Q: The target is peptidyl-tRNA hydrolase: MKQVIVMRADLNMGRGKIAAQACHGSLGSFKKADIRKIKEWEFEGEKKVVLKANSLQELFEIFELVKAADLPNYLVRDAGHTEIPSSTVTCLGIGPDDDEKIDKITQDLKLLK

The starting nanobody, numbered sequentially along its chain, is: EVQLLESGGGEVQPGGSLRLSCAASGFTFSRQLMSWYRQAPGKQREWVSTIFDDGEKLYAESVKGRFTISRDNAKNTLYLQMSSLRAEDTAVYYCATLIFRKGGGMYRVDKLYWGQGTLVTVKP

Predicted complex (target, then binder):
């Protein structure tokens, strides 16, 4: 069992914002997951993997595949304020679910360093 | 309360064109991303195109260069201009939106909403 967070690397978010947005993706996706898979994932140590997408197009393609696979997921948009666009998609939370199901969709994405 | 109504479907010859429309109500149209999906007989519903509130447009690889998504915020209307139509484009086309709700300093996806669909048939 694992959870994946796909971050928009092209947005150049600061480390604190990356962390906060990833938490939103993790929590939102968790709330949609199957309770039995959540319990197994929690027992195994709540494995999380943070991957990157280099564009909105790339992240949205993953989101559409995740929805088509009926995987628990959560698309995060930053709340607008005066300094940036009001509706920026920042990350996608996926799972917890079976490693193999998630890997089929995310296997070509690189880790966020 | 969210309502999406597709129109403009019909029969067309291969290589032909159609323009689909989606009338939207019950939400702030100008603040939401809008999408087209389609479902061919016996297949899963698939994503076709998305237009964001800032005008950025995304397309599935199968329709790039042939389909153009657009929106008119004054009329609360989403469009899909389809050209160079092929038999594999035969499907029921659905208008969709993701409703985001503000919370905790960000917008969160609330729900995915669908229209009733409009049938596009490309004759063999």
């Amino acid at each position: 069992m694992k959870q994946v967070i796909v971050m928009r690397a092209d947005l150049n978010m600061g480390r604190g914002k990356i962390a906060a947005q990833a938490c939103h993706g993790s929590l939102g996706s968790f709330k949609k997951a199957d309770i039995r898979k959540i319990k197994e994932w929690e027992f195994e140590g709540e494995k999380k993997v943070v991957l990157k997408a280099n564009s909105l197009q790339e992240l949205f393609e993953i989101f559409e595949l995740v929805k088509a696979a009926d995987l628990p997921n959560y698309l995060v948009r930053d709340a607008g304020h005066t300094e940036i666009p009001s509706s920026t998609v920042t990350c996608l939370g996926i799972g917890p679910d079976d490693d193999e199901k998630i890997d089929k969709i995310t296997q070509d994405l690189k880790l966020l360093k | 309360e969210v309502q999406l109504l597709e129109s403009g479907g019909g029969e067309v010859q291969p290589g032909g064109s159609l323009r689909l429309s989606c009338a939207a109500s019950g939400f702030t149209f100008s603040r939401q991303l809008m999408s087209w999906y389609r479902q061919a007989p016996g297949k899963q519903r698939e994503w076709v195109s998305t237009i964001f509130d800032d005008g950025e447009k995304l397309y599935a690889e199968s329709v790039k260069g042939r389909f153009t998504i657009s929106r008119d915020n004054a009329k609360n209307t989403l469009y899909l201009q389809m050209s160079s139509l092929r038999a594999e484009d035969t499907a029921v086309y659905y208008c969709a939106t993701l409703i985001f709700r503000k919370g905790g300093g960000m917008y969160r996806v609330d729900k995915l909403y669908w229209g009733q669909g409009t049938l596009v048939t490309v004759k063999p």

How does it sit on the target?

A: Every structure and binding outcome here is computed, not measured. The binder's W47, T50, F52 and L58 surround the target's helical F60, while binder Y37 hydrogen-bonds to target E64 and K67. CDR3 lies along a target strand, where binder Y107 pairs backbones with target R77. That arginine also forms a salt bridge with binder D53.

Q: F52, in CDR2, rests against target L56 and F60. Is binding lost with F52Y?

A: Yes, predicted binding declines, and no reliable pose emerges. The added hydroxyl may be hard to accommodate on this hydrophobic patch.

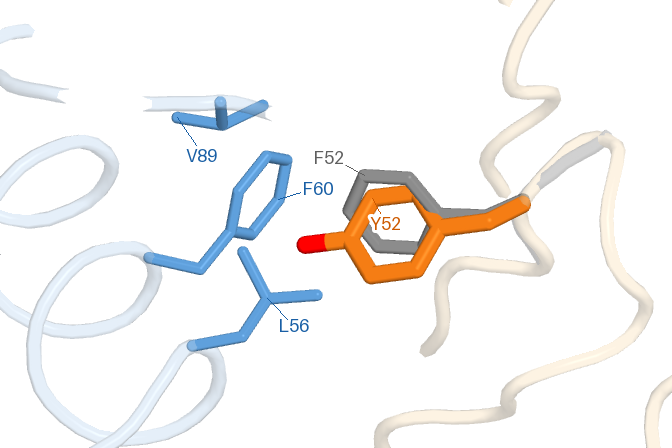
F52Y laid onto the earlier pose, with the old side chain gray, the new one orange, and target L56, F60 and V89 blue. The close-ups each come from a single predicted structure, whose polar contacts are dashed; the text counts only contacts that most of the models share.

Q: Also in CDR2, T50 touches target F60, and Y59's backbone hydrogen-bonds to target Q57. Is T50A/Y59H tighter, looser or the same?

A: Looser, by prediction, with an uncertain pose. Alanine may cover F60 less well, but the effects of the two swaps can't be separated.

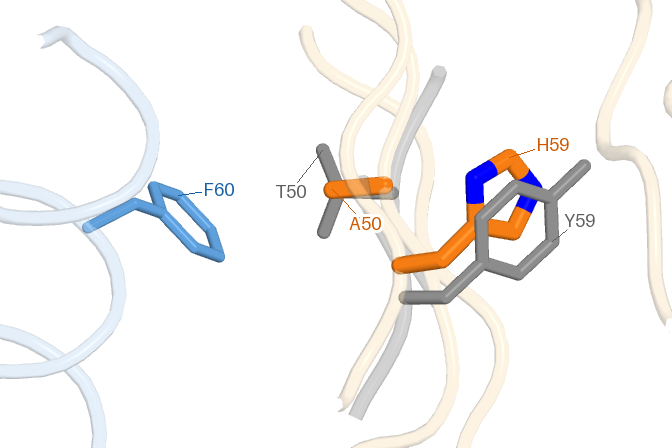
T50A/Y59H, shown with target F60.

Q: In CDR3, G105 grazes target D78 and A79, while M106 contacts target H24, V76 and A79. How does G105D/M106Y compare with the start?

A: It is predicted to bind far more tightly and becomes the incumbent, the design that further swaps build on. D105 hydrogen-bonds to H24 and pairs backbones with A79, while Y106 lies against H24 and V76. Binder V109 also engages target Y74, and binder L58 reaches target L56. Together the swaps probably anchor the loop better.

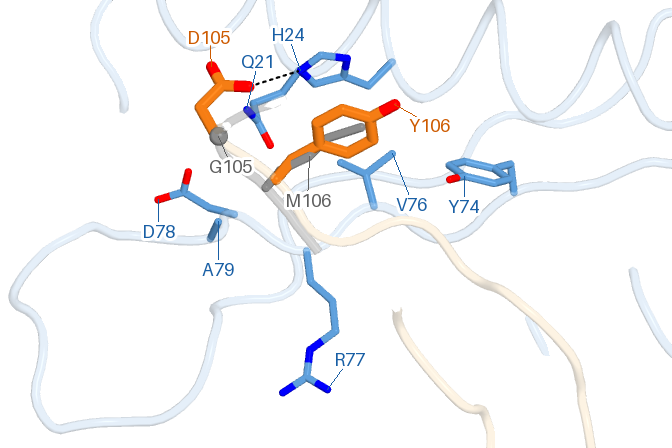
G105D/M106Y, with target residues including H24, Y74, V76 and A79.

Q: Binder Y59 has that backbone bond to target Q57. Does Y59M cost any binding?

A: No, predicted binding is preserved, and the incumbent stays. Methionine makes the same bond, which presumably depends little on the side chain.

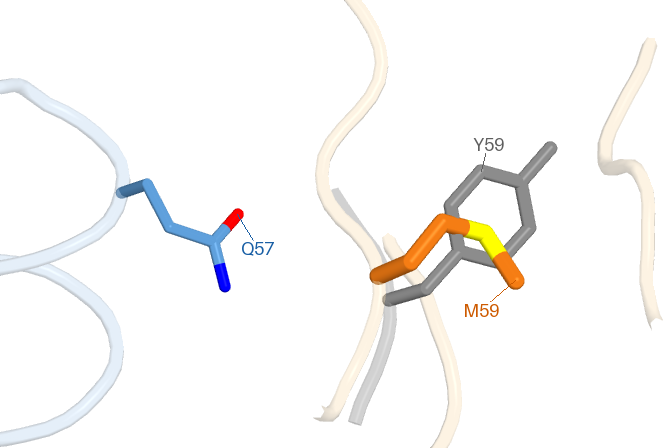
Y59M, shown with target Q57.

Q: K102, in CDR3, only skims target A79. What is the verdict on K102R?

A: About the same in the model, so lysine stays. Arginine merely brushes target A79 and H81, apparently too peripheral to matter.

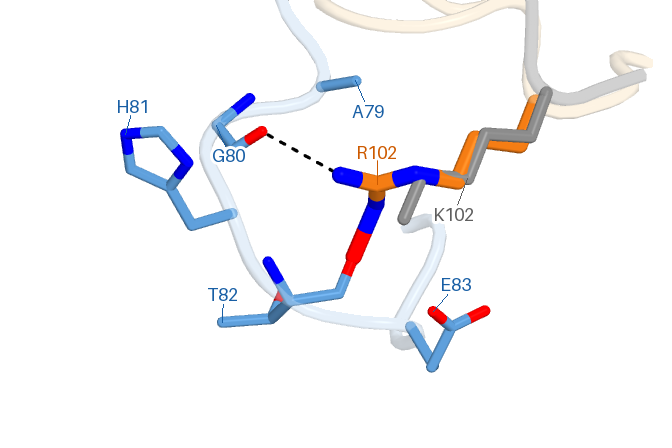
K102R, with the target stretch from A79 to E83.

Q: Binder D105 bonds to target H24 and A79. How does the D105L mutant compare with the incumbent?

A: It is expected to bind far more weakly. Leucine finds no lasting contact, the pose shifts, and binder V109 stops resting against target Y74. Leucine's side chain can't hydrogen-bond to H24, which suggests that the aspartate helps pin the loop.

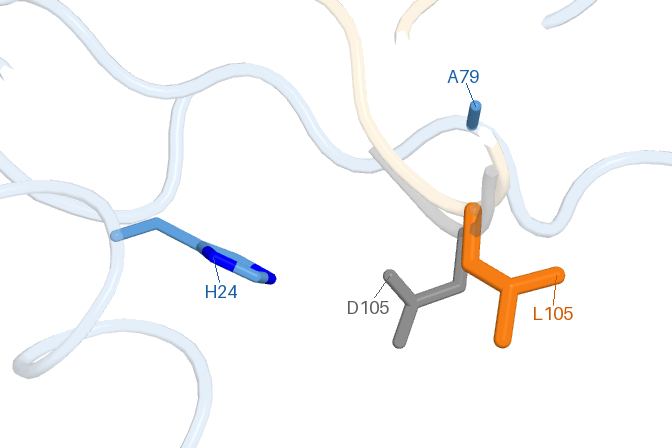
D105L, shown with target H24 and A79.

Q: R108, in CDR3, sits near another positive charge, target K31. Is binding lost with R108Y?

A: No, predicted binding improves, making this the new incumbent. Y108 settles against target Y74, as does binder Y106. Relieving repulsion and adding aromatic contact probably outweigh the losses, which include binder L98's contact with target F63 and binder V109's backbone bond to Y74.

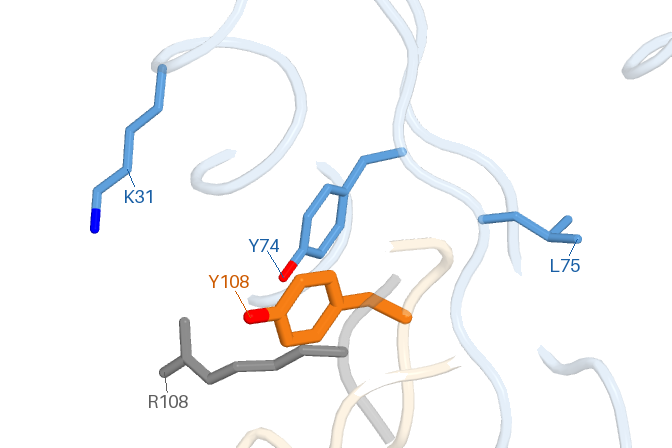
R108Y, shown with target K31, Y74 and L75.

Q: L112, late in CDR3, hardly reaches target K67. Is L112W tighter, looser or the same?

A: Much looser, as modelled. The nanobody adopts a different pose, with W112 against target Q57 and F60 and hydrogen-bonded to target E61. The bulky ring may not fit the original arrangement, and its new contacts don't compensate.

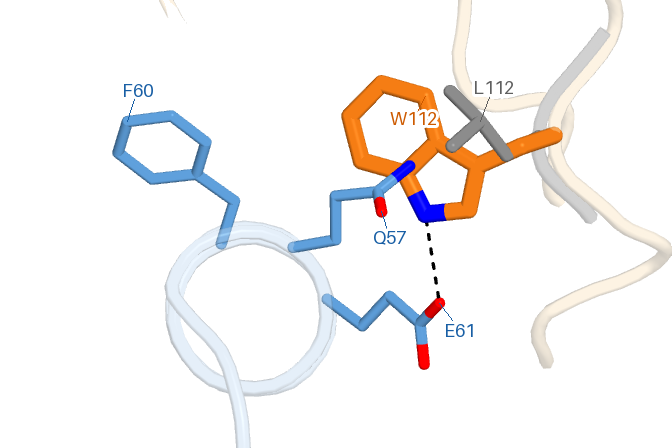
L112W, with the old binder laid onto the new pose and target Q57, F60 and E61 drawn.

Q: Binder T50 adjoins target F60. How does T50F fare against the incumbent?

A: Its predicted binding is weaker. F50 touches target F60 and E64, but binder W47 loses its contact with F60. The larger ring seems to crowd out a useful neighbour.

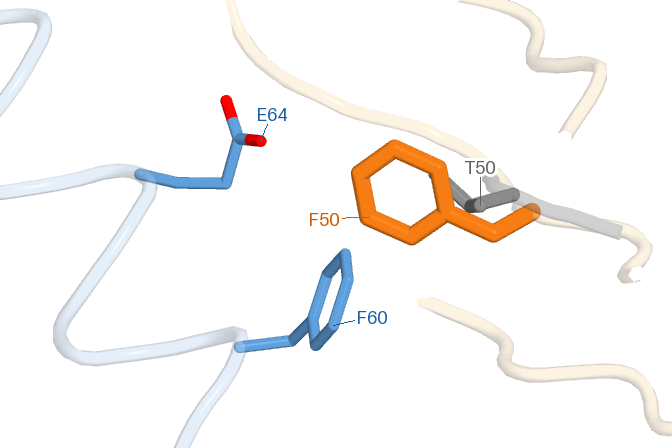
T50F, shown with target F60 and E64.

Q: Binder Y107 pairs backbones with target R77 and leans on target A79. Does binding suffer with Y107E?

A: No, computed binding holds about level, and the incumbent stands. Glutamate keeps the backbone pairing and trades the A79 contact for a salt bridge with R77, plausibly an even exchange.

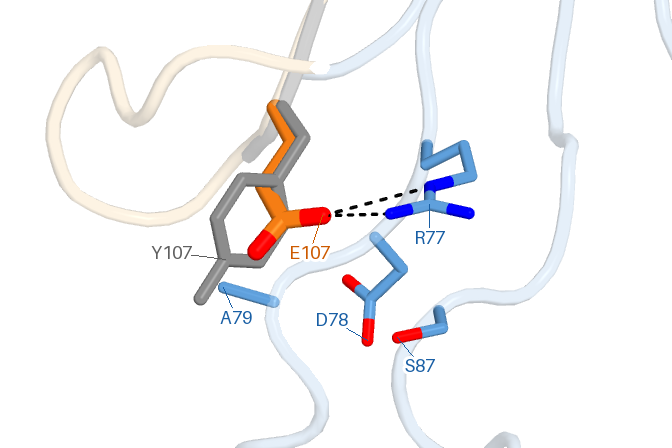
Y107E, shown with target R77, D78, A79 and S87.

Q: L58, in CDR2, nestles among target L56, Q57 and F60. What is the verdict on L58F?

A: Far looser, by prediction. With no dependable pose, contacts can't explain it, though a rigid ring may be too large for the space.

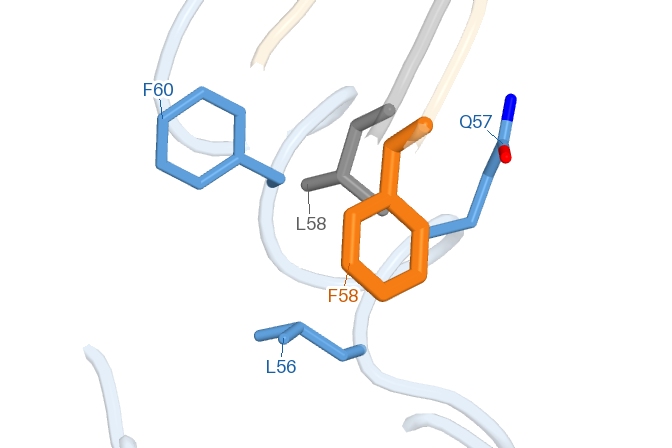
L58F, shown with target L56, Q57 and F60.

Q: In the incumbent, F52 meets target L56, F60 and V89. How does F52L compare?

A: It is predicted to bind more weakly. Leucine keeps only the L56 contact, so it apparently lacks the reach to span this patch.

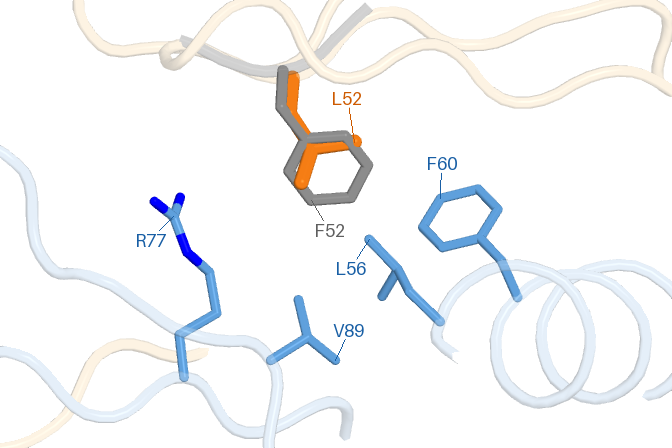
F52L, shown with target L56, F60, R77 and V89.

Q: From those same F52 contacts, is binding lost when F52Y is made in this incumbent?

A: Yes, predicted binding falls sharply, and the mutant can't be placed with confidence. As in the starting design, a polar ring tip seems unwelcome here.

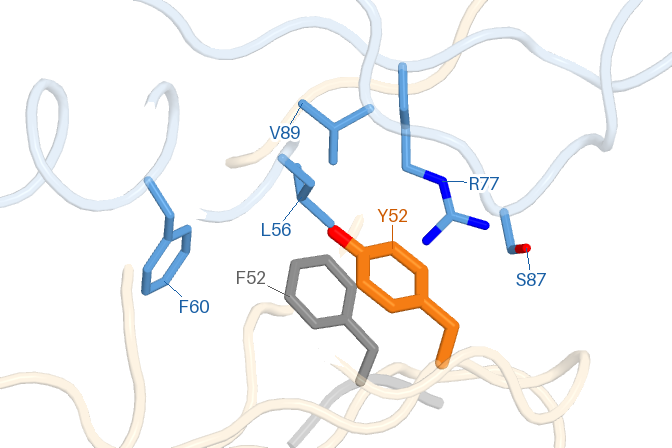
F52Y, shown with target L56, F60, R77, S87 and V89.

Q: Binder Y106 contacts target H24, Y74 and V76, with a hydrogen bond to Y74. Is Y106T tighter, looser or the same?

A: Looser, in the model. Threonine retains H24 and V76 but loses Y74, probably because it is too short.

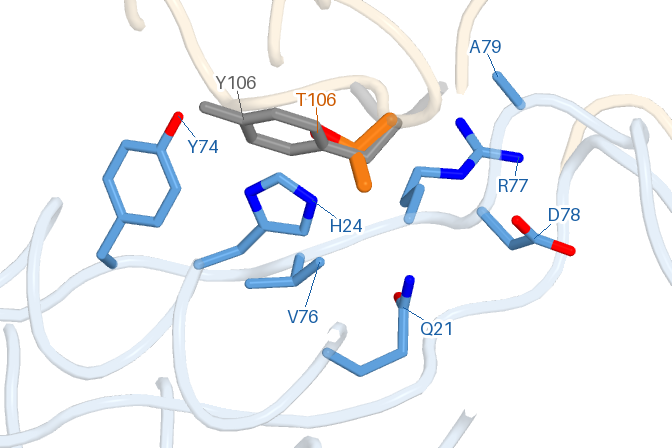
Y106T, with target residues including H24, Y74 and V76.

Q: Binder L112 still just brushes target K67. How does L112E compare with the incumbent?

A: It is predicted to bind more tightly and takes over as incumbent. E112 forms a salt bridge with K67, and binder L98 regains target F63. The opposite charge likely turns a marginal contact into a useful one.

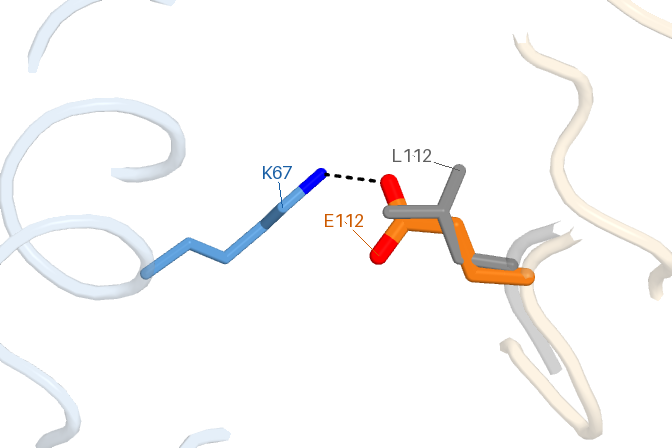
L112E, shown with target K67.

Q: The binder's E56, in CDR2, touches the target's L56, while binder K102 now has no stable partner. Is binding lost with E56D/K102Q?

A: No, predicted binding is about the same, and neither swap is kept. The shorter D56 only grazes L56, and Q102 skims target A79. Both positions seem peripheral, though their effects could be offsetting.

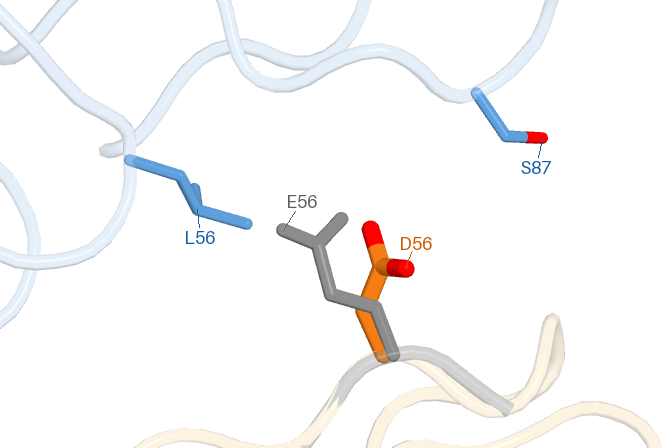
E56D, shown with target L56 and S87.

Q: Which design comes out best overall?

A: The G105D/M106Y/R108Y/L112E mutant, which has a confidently modelled interface and far better predicted binding than the start. Its sequence is: EVQLLESGGGEVQPGGSLRLSCAASGFTFSRQLMSWYRQAPGKQREWVSTIFDDGEKLYAESVKGRFTISRDNAKNTLYLQMSSLRAEDTAVYYCATLIFRKGGDYYYVDKEYWGQGTLVTVKP

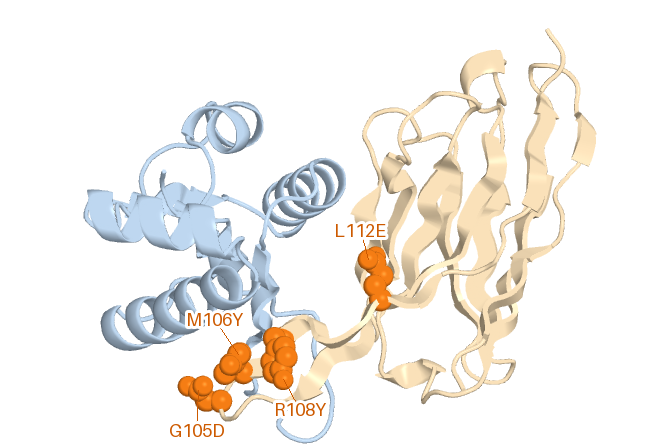
The whole final complex, with the target pale blue, the binder pale orange, and side chains that differ from the start as orange spheres.

Q: What does this target want from a binder?

A: The predictions favor a closely fitted, largely hydrophobic surface around target L56 and F60, supplied by binder W47, a small T50, phenylalanine at 52 and leucine at 58. Binder Y37 and D53 add flanking polar bonds, though no mutant tests them.

In CDR3, they favor backbone pairing at 107, aspartate at 105 for target H24, tyrosines at 106 and 108 against target Y74, and glutamate at 112 opposite target K67. Binder positions 59, 102 and 107 tolerate some variation.

They disfavor a hydroxyl or a smaller side chain at binder position 52, bulky rings at 50, 58 and 112, leucine at 105, a short residue at 106, and probably a positive charge near target K31.